Client: The target is a DUF6878 domain-containing protein, or possibly one domain of it: MSDTATAAPPAAGSAFDACKQAFFPILAAHGIARVTIGYNGEGDEGQVNDVAAFDDAGDQVDLPAVDCERHQLGFDGTIASDVTDLASALDSFATEALCALYMGWEDNAGSCGELEILTAPRTVTLTHNWRIETFDTTVSEL

The starting design is a 63-residue minibinder: MTEEQRRGQRALLREVYRQIESLPREKASLAYIFLKRFLRNVGDAFTEEKAEEFRQKLLAFIQ

A model of the two together, with the target as the first chain:
């Protein structure tokens, strides 16, 4: 099967675009070239919490303690907006994007992966790995 | 959390997931996002009362 990127539901896409419009200028202004956000889930439990930021030299740096707009699609079909800290905004963005693209990512054998944000090209990519459980069967005659 | 409490939470969630999975794909995807956001907000306090609260919001969303 092709590795064509899975699209989020259209109704959620505007919220994701608004989030990107908010955080990319902040990342650029603070010299952050790359952000990675890791996740791991199985057995209906999951965690999105491995946020790391890197400068142009590839050195890990702290995310700046600054405000960032957050945008989320609401139950009523409208985009709800608030302001939170940058780290929380990125965490929310990654969590919402993961759920939008990979329903059930934490179920059964689960999955793991990483969302990568590249500031200069303004790209966001998600590398997703579904776990596969198989049986290694042997039969012996006594 | 006890095994009985965990088992009870799984039963509540299974019913909600079943309702979500019965929706047309786009609505199911959106309802899934809303559920995960809801669960993240309530944490370990996902009880029968919270499950019913979510189901009422879901019914309003479907309509």
């Amino acid at each position: 099967m092709s590795d064509t990127a899975t699209a989020a539901p259209p109704a959620a896409g505007s919220a994701f675009d608004a989030c990107k419009q908010a955080f990319f200028p902040i990342l650029a202004a603070h010299g952050i070239a790359r952000v990675t956000i890791g996740y791991n889930g199985e057995g209906d439990e999951g965690q999105v919490n491995d946020v790391a930021a890197f400068d142009d030299a590839g050195d890990q740096v702290d995310l700046p303690a600054v405000d960032c707009e957050r945008h989320q699609l609401g139950f009523d079909g409208t985009i709800a907006s608030d302001v939170t800290d940058l780290a929380s905004a990125l965490d929310s963005f990654a969590t919402e994007a993961l759920c939008a693209l990979y329903m059930g990512w934490e179920d059964n054998a689960g999955s793991c992966g990483e969302l990568e944000i590249l500031t200069a090209p303004r790209t966001v990519t998600l590398t997703h790995n579904w776990r596969i459980e198989t049986f290694d069967t042997t039969v012996s005659e006594l | 959390m006890t095994e009985e409490q965990r088992r009870g939470q799984r039963a509540l969630l299974r019913e909600v997931y079943r309702q979500i999975e019965s929706l047309p794909r786009e609505k199911a995807s959106l309802a899934y996002i809303f559920l995960k956001r809801f669960l993240r907000n309530v944490g370990d306090a996902f009880t029968e009362e919270k499950a019913e609260e979510f189901r009422q919001k879901l019914l309003a969303f479907i309509q």

What is the site like?

Consultant: On the target, loops present acidic Asp44, Glu106 and Asp107, with Glu45 on an adjoining strand, and hydrophobic Phe75, Met103 and Trp105. Helical residues include Asp91, Thr95, Glu96 and Cys99, and a strand supplies Gln72 to Gly74. All structures and outcomes here come from comparing computed interfaces, not from measurement. Each round is judged against the parent sequence, the best design so far.

Client: We begin with Lys36→Phe in binder helix 2. The starting design has no reliable placement, so the lysine's contacts are unknown. Verdict?

Consultant: Beneficial, by prediction, and it is kept. Phe36 rests against target Cys99 and Glu106, so a ring probably gives the helix a surface to settle on.

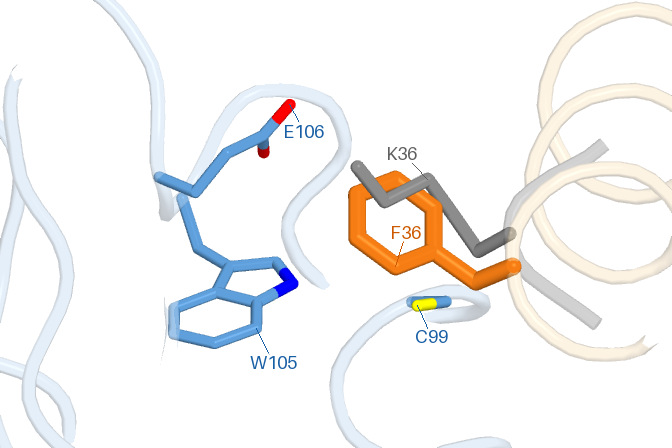
Lys36→Phe, with the old side chain gray, the new one orange, and target Cys99, Trp105 and Glu106 blue. Here and below, any dashes link polar atoms that lie close in one sampled model; the text follows the consensus of the predictions, so the two can differ.

Client: Phe34, also in helix 2, lies against target Gly74 and Phe75. Is Phe34→Gln an upgrade?

Consultant: No, a predicted downgrade, so Phe34 stays. The binder loses its defined placement, suggesting that this parent sequence depends on the ring's packing.

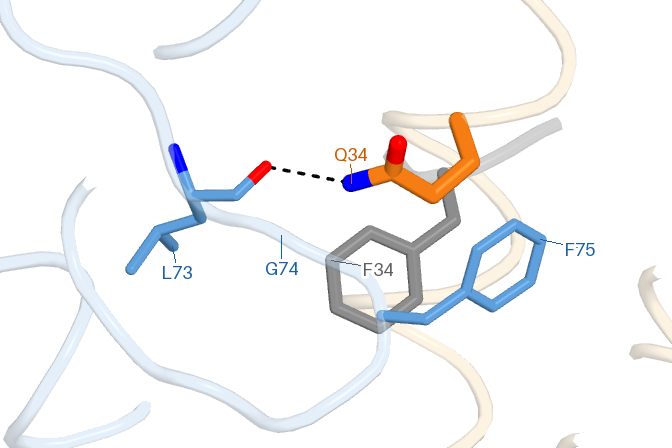
Phe34→Gln beside target Leu73, Gly74 and Phe75.

Client: Phe54 in helix 3 also touches target Phe75. Good or bad for binding: Phe54→Arg?

Consultant: Bad in the model, and it is dropped. No convincing bound arrangement remains. A charged side chain is probably a poor substitute in this hydrophobic contact.

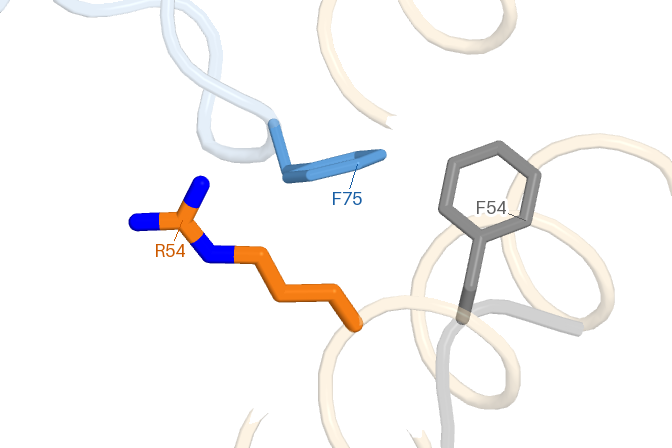
Phe54→Arg beside target Phe75.

Client: Tyr17 in helix 1 hydrogen-bonds to target Glu106, and binder Phe36 touches target Cys99 and Glu106. Would Tyr17→Arg + Phe36→Tyr strengthen the grip?

Consultant: Yes, predicted binding strengthens greatly, and both edits carry forward. Arg17 forms salt bridges with target Asp44, Glu106 and Asp107. Tyr36 contacts target Thr95, Cys99 and Trp105 and hydrogen-bonds to Glu106. Binder Arg6 and Arg10 also reach the acidic patch, though binder Tyr32 leaves target Trp105. Both the complementary charge and the added hydroxyl plausibly help, but their shares cannot be separated.

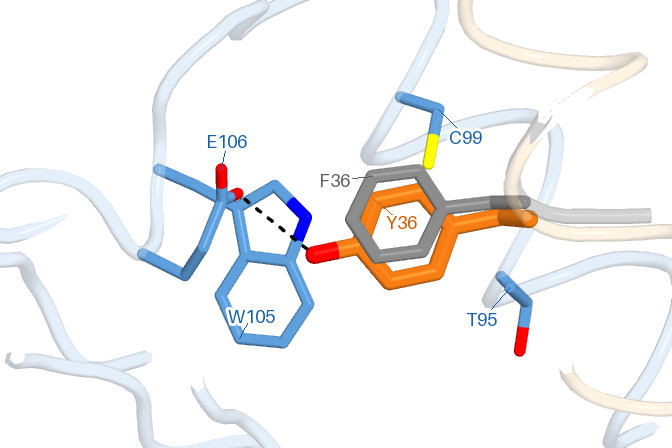
Phe36→Tyr among target Thr95, Cys99, Trp105 and Glu106.

Client: In helix 1, Leu13 touches target Asp44 and Glu106, and Arg14 forms a salt bridge with that aspartate. Verdict on Leu13→Phe + Arg14→Trp?

Consultant: Highly detrimental, as computed, so neither is kept. Phe13 touches only target Glu106, while Trp14 meets target Asp44 with no charge to offer. Binder Arg6 and Arg10 lose contacts too. The bulky rings may unseat helix 1 from the acidic patch.

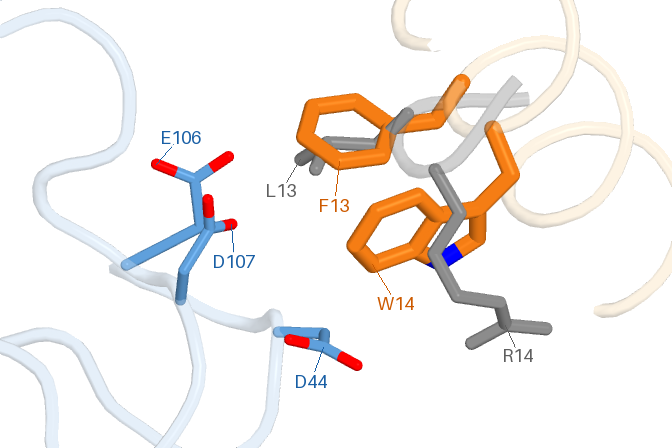
Leu13→Phe + Arg14→Trp near target Asp44, Glu106 and Asp107.

Client: Tyr32 in helix 2 rests on target Cys99 and Met103 and hydrogen-bonds to Glu106 and the Gly104 backbone. Is Tyr32→Asn an upgrade?

Consultant: No, a large predicted downgrade, and Tyr32 stays. Asn32 touches target Met103 and bonds to the Cys99 backbone, but seems too short to reach the tyrosine's polar partners. Binder Leu13 also loses its contacts.

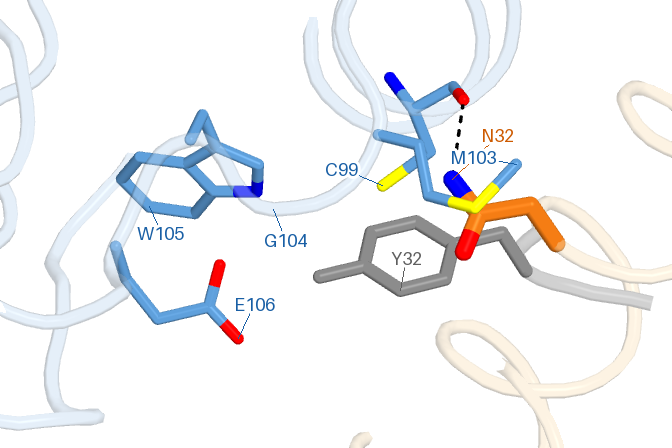
Tyr32→Asn among target Cys99, Met103, Gly104, Trp105 and Glu106.

Client: Arg10 in helix 1 touches target Asp44 and pairs with Glu45. Arg40 in helix 2 touches target Asp91 and Thr95. Good or bad: Arg10→Pro + Arg40→Ser?

Consultant: Very bad for predicted binding, so both are discarded. Neither new residue keeps a lasting contact, and binder Arg6 loses its salt bridge. Proline may distort helix 1, and serine lacks arginine's reach. Either could be responsible.

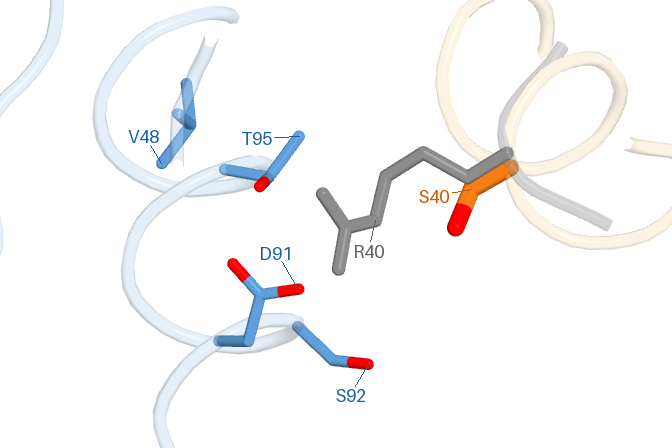
Arg40→Ser near target Asp91, Ser92 and Thr95.

Client: Phe34 still lies against target Gly74 and Phe75, while its helix 2 neighbor Leu35 has no consistent target contact. Would Phe34→Gln + Leu35→Ala strengthen the grip?

Consultant: Yes, modelled binding strengthens, and this becomes the parent sequence. Gln34 touches target Phe75 and hydrogen-bonds to the Leu73 backbone, while Ala35 stays off the target. Binder Arg25 gains bonds to the target backbone at Ala100 and Leu101, as does binder Tyr32 at Trp105. The same glutamine hurts in round 2, so context matters. The smaller alanine may let the helix shift, or the round 4 edits may supply the anchoring that glutamine needs.

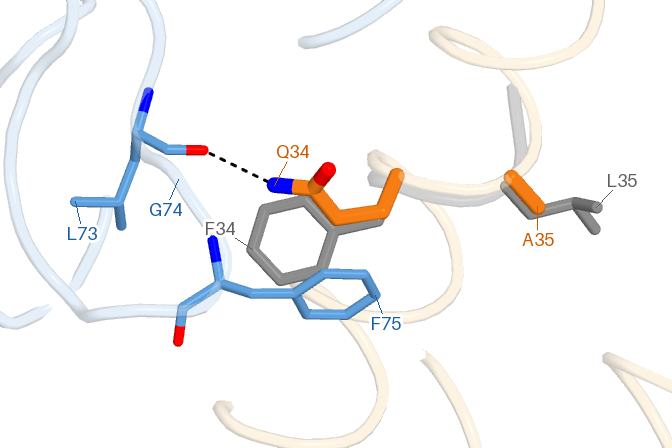
Phe34→Gln + Leu35→Ala near target Leu73, Gly74 and Phe75.

Client: Phe61 in helix 3 leans on target Phe75. Verdict on Phe61→Ile?

Consultant: Neutral, by prediction, and the parent sequence stands. Ile61 keeps that contact, suggesting that a nonaromatic hydrophobic side chain can serve here.

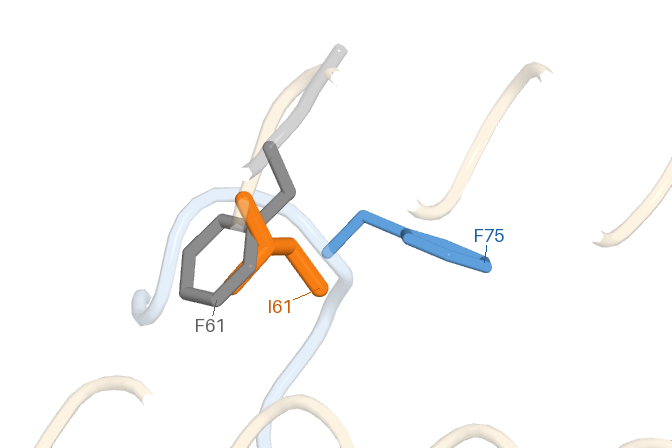
Phe61→Ile beside target Phe75.

Client: Binder Arg14 pairs with target Asp44. Binder Tyr32 nestles against target Cys99 and Met103 and hydrogen-bonds to Gly104, Trp105 and Glu106. Is Arg14→His + Tyr32→Met an upgrade?

Consultant: No, a severe computed downgrade, and it is rejected. The binder can no longer be placed reliably. Histidine is mostly uncharged and methionine has no hydroxyl, so both polar attachments probably suffer.

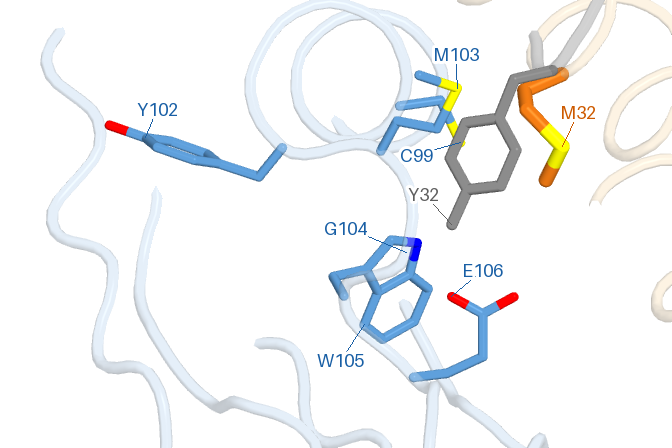
Tyr32→Met among target Cys99, Met103, Gly104, Trp105 and Glu106.

Client: Binder Arg10 lies along target Asp44 and forms a salt bridge with Glu45. Good or bad: Arg10→Gly?

Consultant: Neither, in the prediction, so Arg10 stays. Gly10 only grazes target Asp44, making the bridge look dispensable. That hints that the loss in round 7 comes from proline itself or from replacing Arg40, although the parent sequence differs.

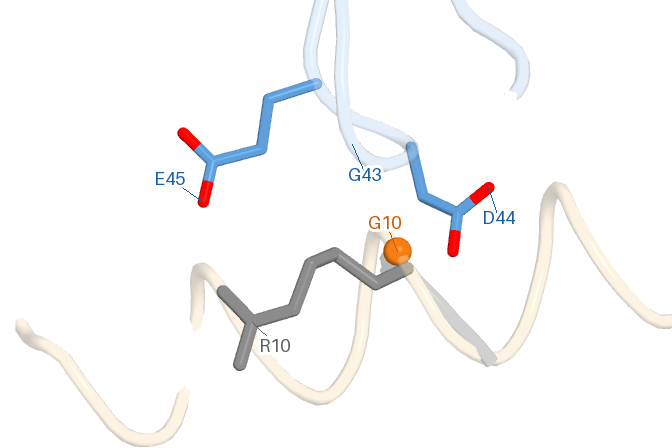
Arg10→Gly near target Gly43, Asp44 and Glu45.

Client: Binder Leu13 now touches just target Glu106. Would Leu13→Asn strengthen the grip?

Consultant: No, the predicted grip weakens sharply, and leucine stays. Asn13 gains hydrogen bonds to target Glu106 and the Asp44 backbone, so the contacts alone don't explain it. Perhaps those bonds fail to repay the cost of burying a polar amide.

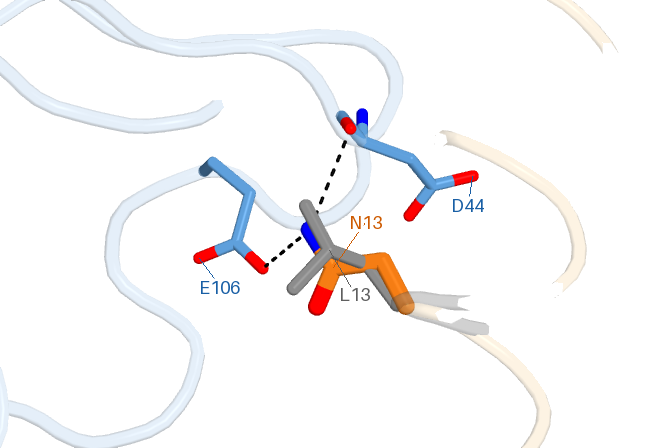
Leu13→Asn beside target Asp44 and Glu106.

Client: Binder Arg17 bridges target Asp44, Glu106 and Asp107, and binder Tyr32 bonds to the target loop from Gly104 to Glu106. Verdict on Arg17→Lys + Tyr32→Phe?

Consultant: Strongly detrimental in the model, so neither carries forward. Lys17 keeps the salt bridges. Phe32 still packs but makes no hydrogen bonds, and binder Arg25 loses its backbone bonds. The missing hydroxyl is the likelier cause, though this pair doesn't isolate it.

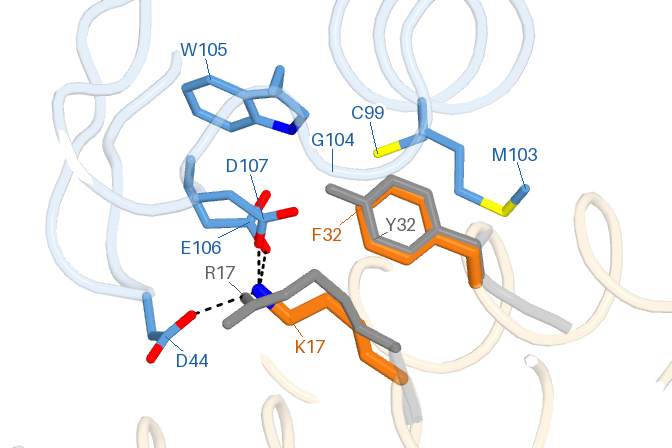
Arg17→Lys + Tyr32→Phe with target Asp44, Cys99 and Met103 through Asp107.

Client: Arg37 in helix 2 touches target Gln72, bonds to the Leu73 backbone and pairs with Glu96. Is Arg37→Gly an upgrade?

Consultant: No, an expected downgrade, and it is dropped. Gly37 has no lasting hold on the target. Losing a link between the target's strand and helix probably hurts, and glycine may also loosen the binder's helix.

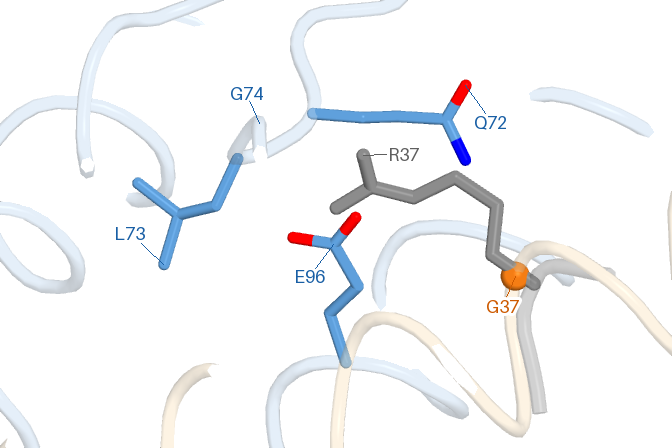
Arg37→Gly near target Gln72, Leu73, Gly74 and Glu96.

Client: Arg6 in helix 1 pairs with target Glu45, and binder Phe61 touches target Phe75. Good or bad: Arg6→Ile + Phe61→Gln?

Consultant: Bad, as predicted, and neither is kept. Both new residues touch the same partners, but the salt bridge goes. Binder Phe54 also leaves target Phe75, and binder Gln34 loses its backbone bond. Lost charge, a more polar setting for the target's ring, or both could explain it.

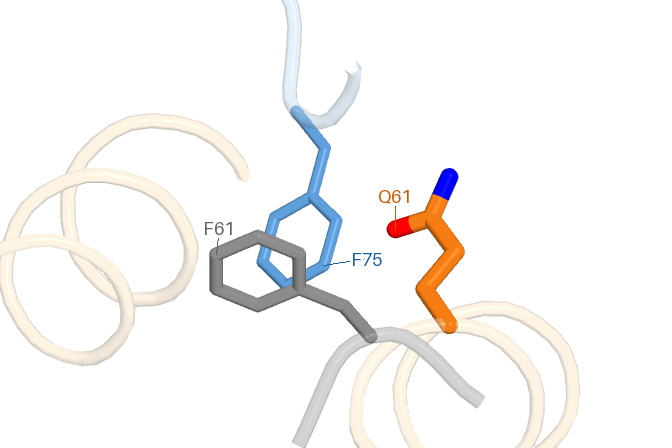
Phe61→Gln beside target Phe75.

Client: Binder Arg10 pairs with target Glu45, and binder Arg17 with target Asp44, Glu106 and Asp107. Would Arg10→Ser + Arg17→Asn strengthen the grip?

Consultant: No, the computed grip is far weaker, so both arginines stay. Hydrogen bonds replace the salt bridges, from Ser10 to the target's Asp44 backbone and from Asn17 to target Glu106. Since position 10 tolerates glycine, the charge lost at 17 is the stronger suspect.

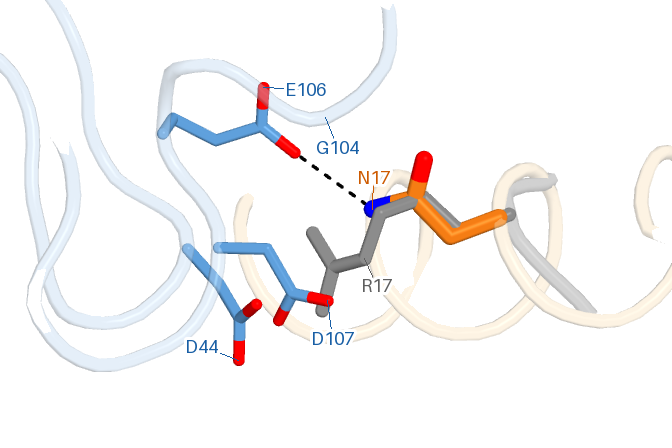
Arg17→Asn near target Asp44, Gly104, Glu106 and Asp107.

Client: Binder Gln34 and Arg37 both bond to the target's Leu73 backbone, and meet target Phe75 and Glu96 respectively. Verdict on Gln34→Phe + Arg37→Gln?

Consultant: Detrimental, by prediction, and the parent sequence holds. Phe34 lies along target Leu73 to Phe75 without the backbone bond. Gln37 keeps its own, but offers target Glu96 a hydrogen bond in place of a salt bridge. Binder Arg25 loses its bonds too. The added packing apparently cannot cover these polar losses.

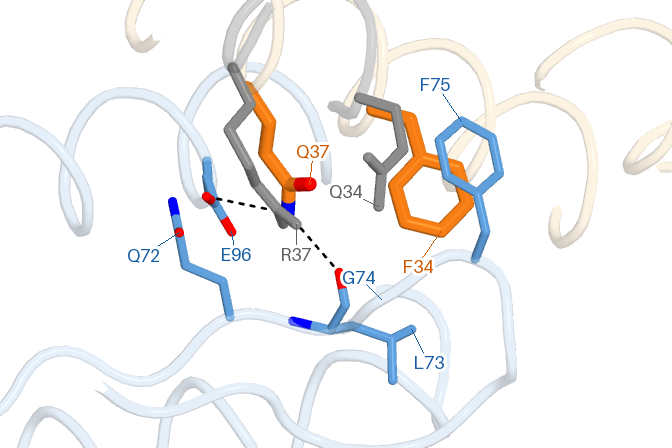
Gln34→Phe + Arg37→Gln with target Gln72 through Phe75 and Glu96.

Client: In helix 2, Arg25 bonds to the target backbone at Ala100 and Leu101, and binder Ala28 touches target Met103. Is Arg25→Tyr + Ala28→Met an upgrade?

Consultant: No, more of a predicted sidegrade, and it is not adopted. Tyr25 keeps the bond to target Ala100, and Met28 still meets target Met103. This end of the helix seems to accommodate different side chains.

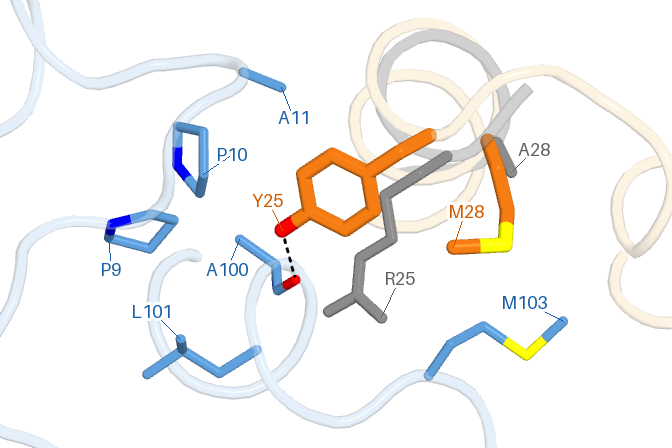
Arg25→Tyr + Ala28→Met near target Ala100, Leu101 and Met103.

Client: Which design comes out best?

Consultant: The one from round 8, carrying Tyr17→Arg + Phe34→Gln + Leu35→Ala + Lys36→Tyr. Its predicted interface is confident and far better than the start's: MTEEQRRGQRALLREVRRQIESLPREKASLAYIQAYRFLRNVGDAFTEEKAEEFRQKLLAFIQ

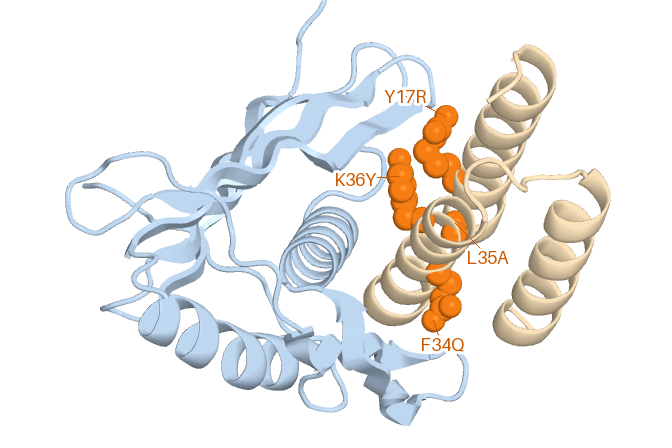
The whole final complex, with the target pale blue, the binder pale orange, and side chains that differ from the start as orange spheres.

Client: So what does this target want from a binder?

Consultant: On helix 1, the predictions favor positive charge facing target Asp44, Glu106 and Asp107, chiefly from binder Arg17 and probably Arg14, with hydrophobic Leu13 alongside. On helix 2, they favor Tyr32 and Tyr36, whose rings cover target Cys99 while their hydroxyls can bond to the neighboring loop. Binder Arg37 pairs with target Glu96, and binder Arg40, never edited alone, with target Asp91. Binder Gln34 is favored only in the design that also has Ala35, Arg17 and Tyr36. On helix 3, positions 54 and 61 do best with hydrophobic side chains against target Phe75.

Binder positions 10, 25 and 28 allow some variation. The predictions argue against removing the charge at 17 or 37, replacing Tyr32, or putting polar residues at 13 or 54, and less certainly against proline or bulky rings in helix 1. An extra hydrogen bond does not by itself improve predicted binding.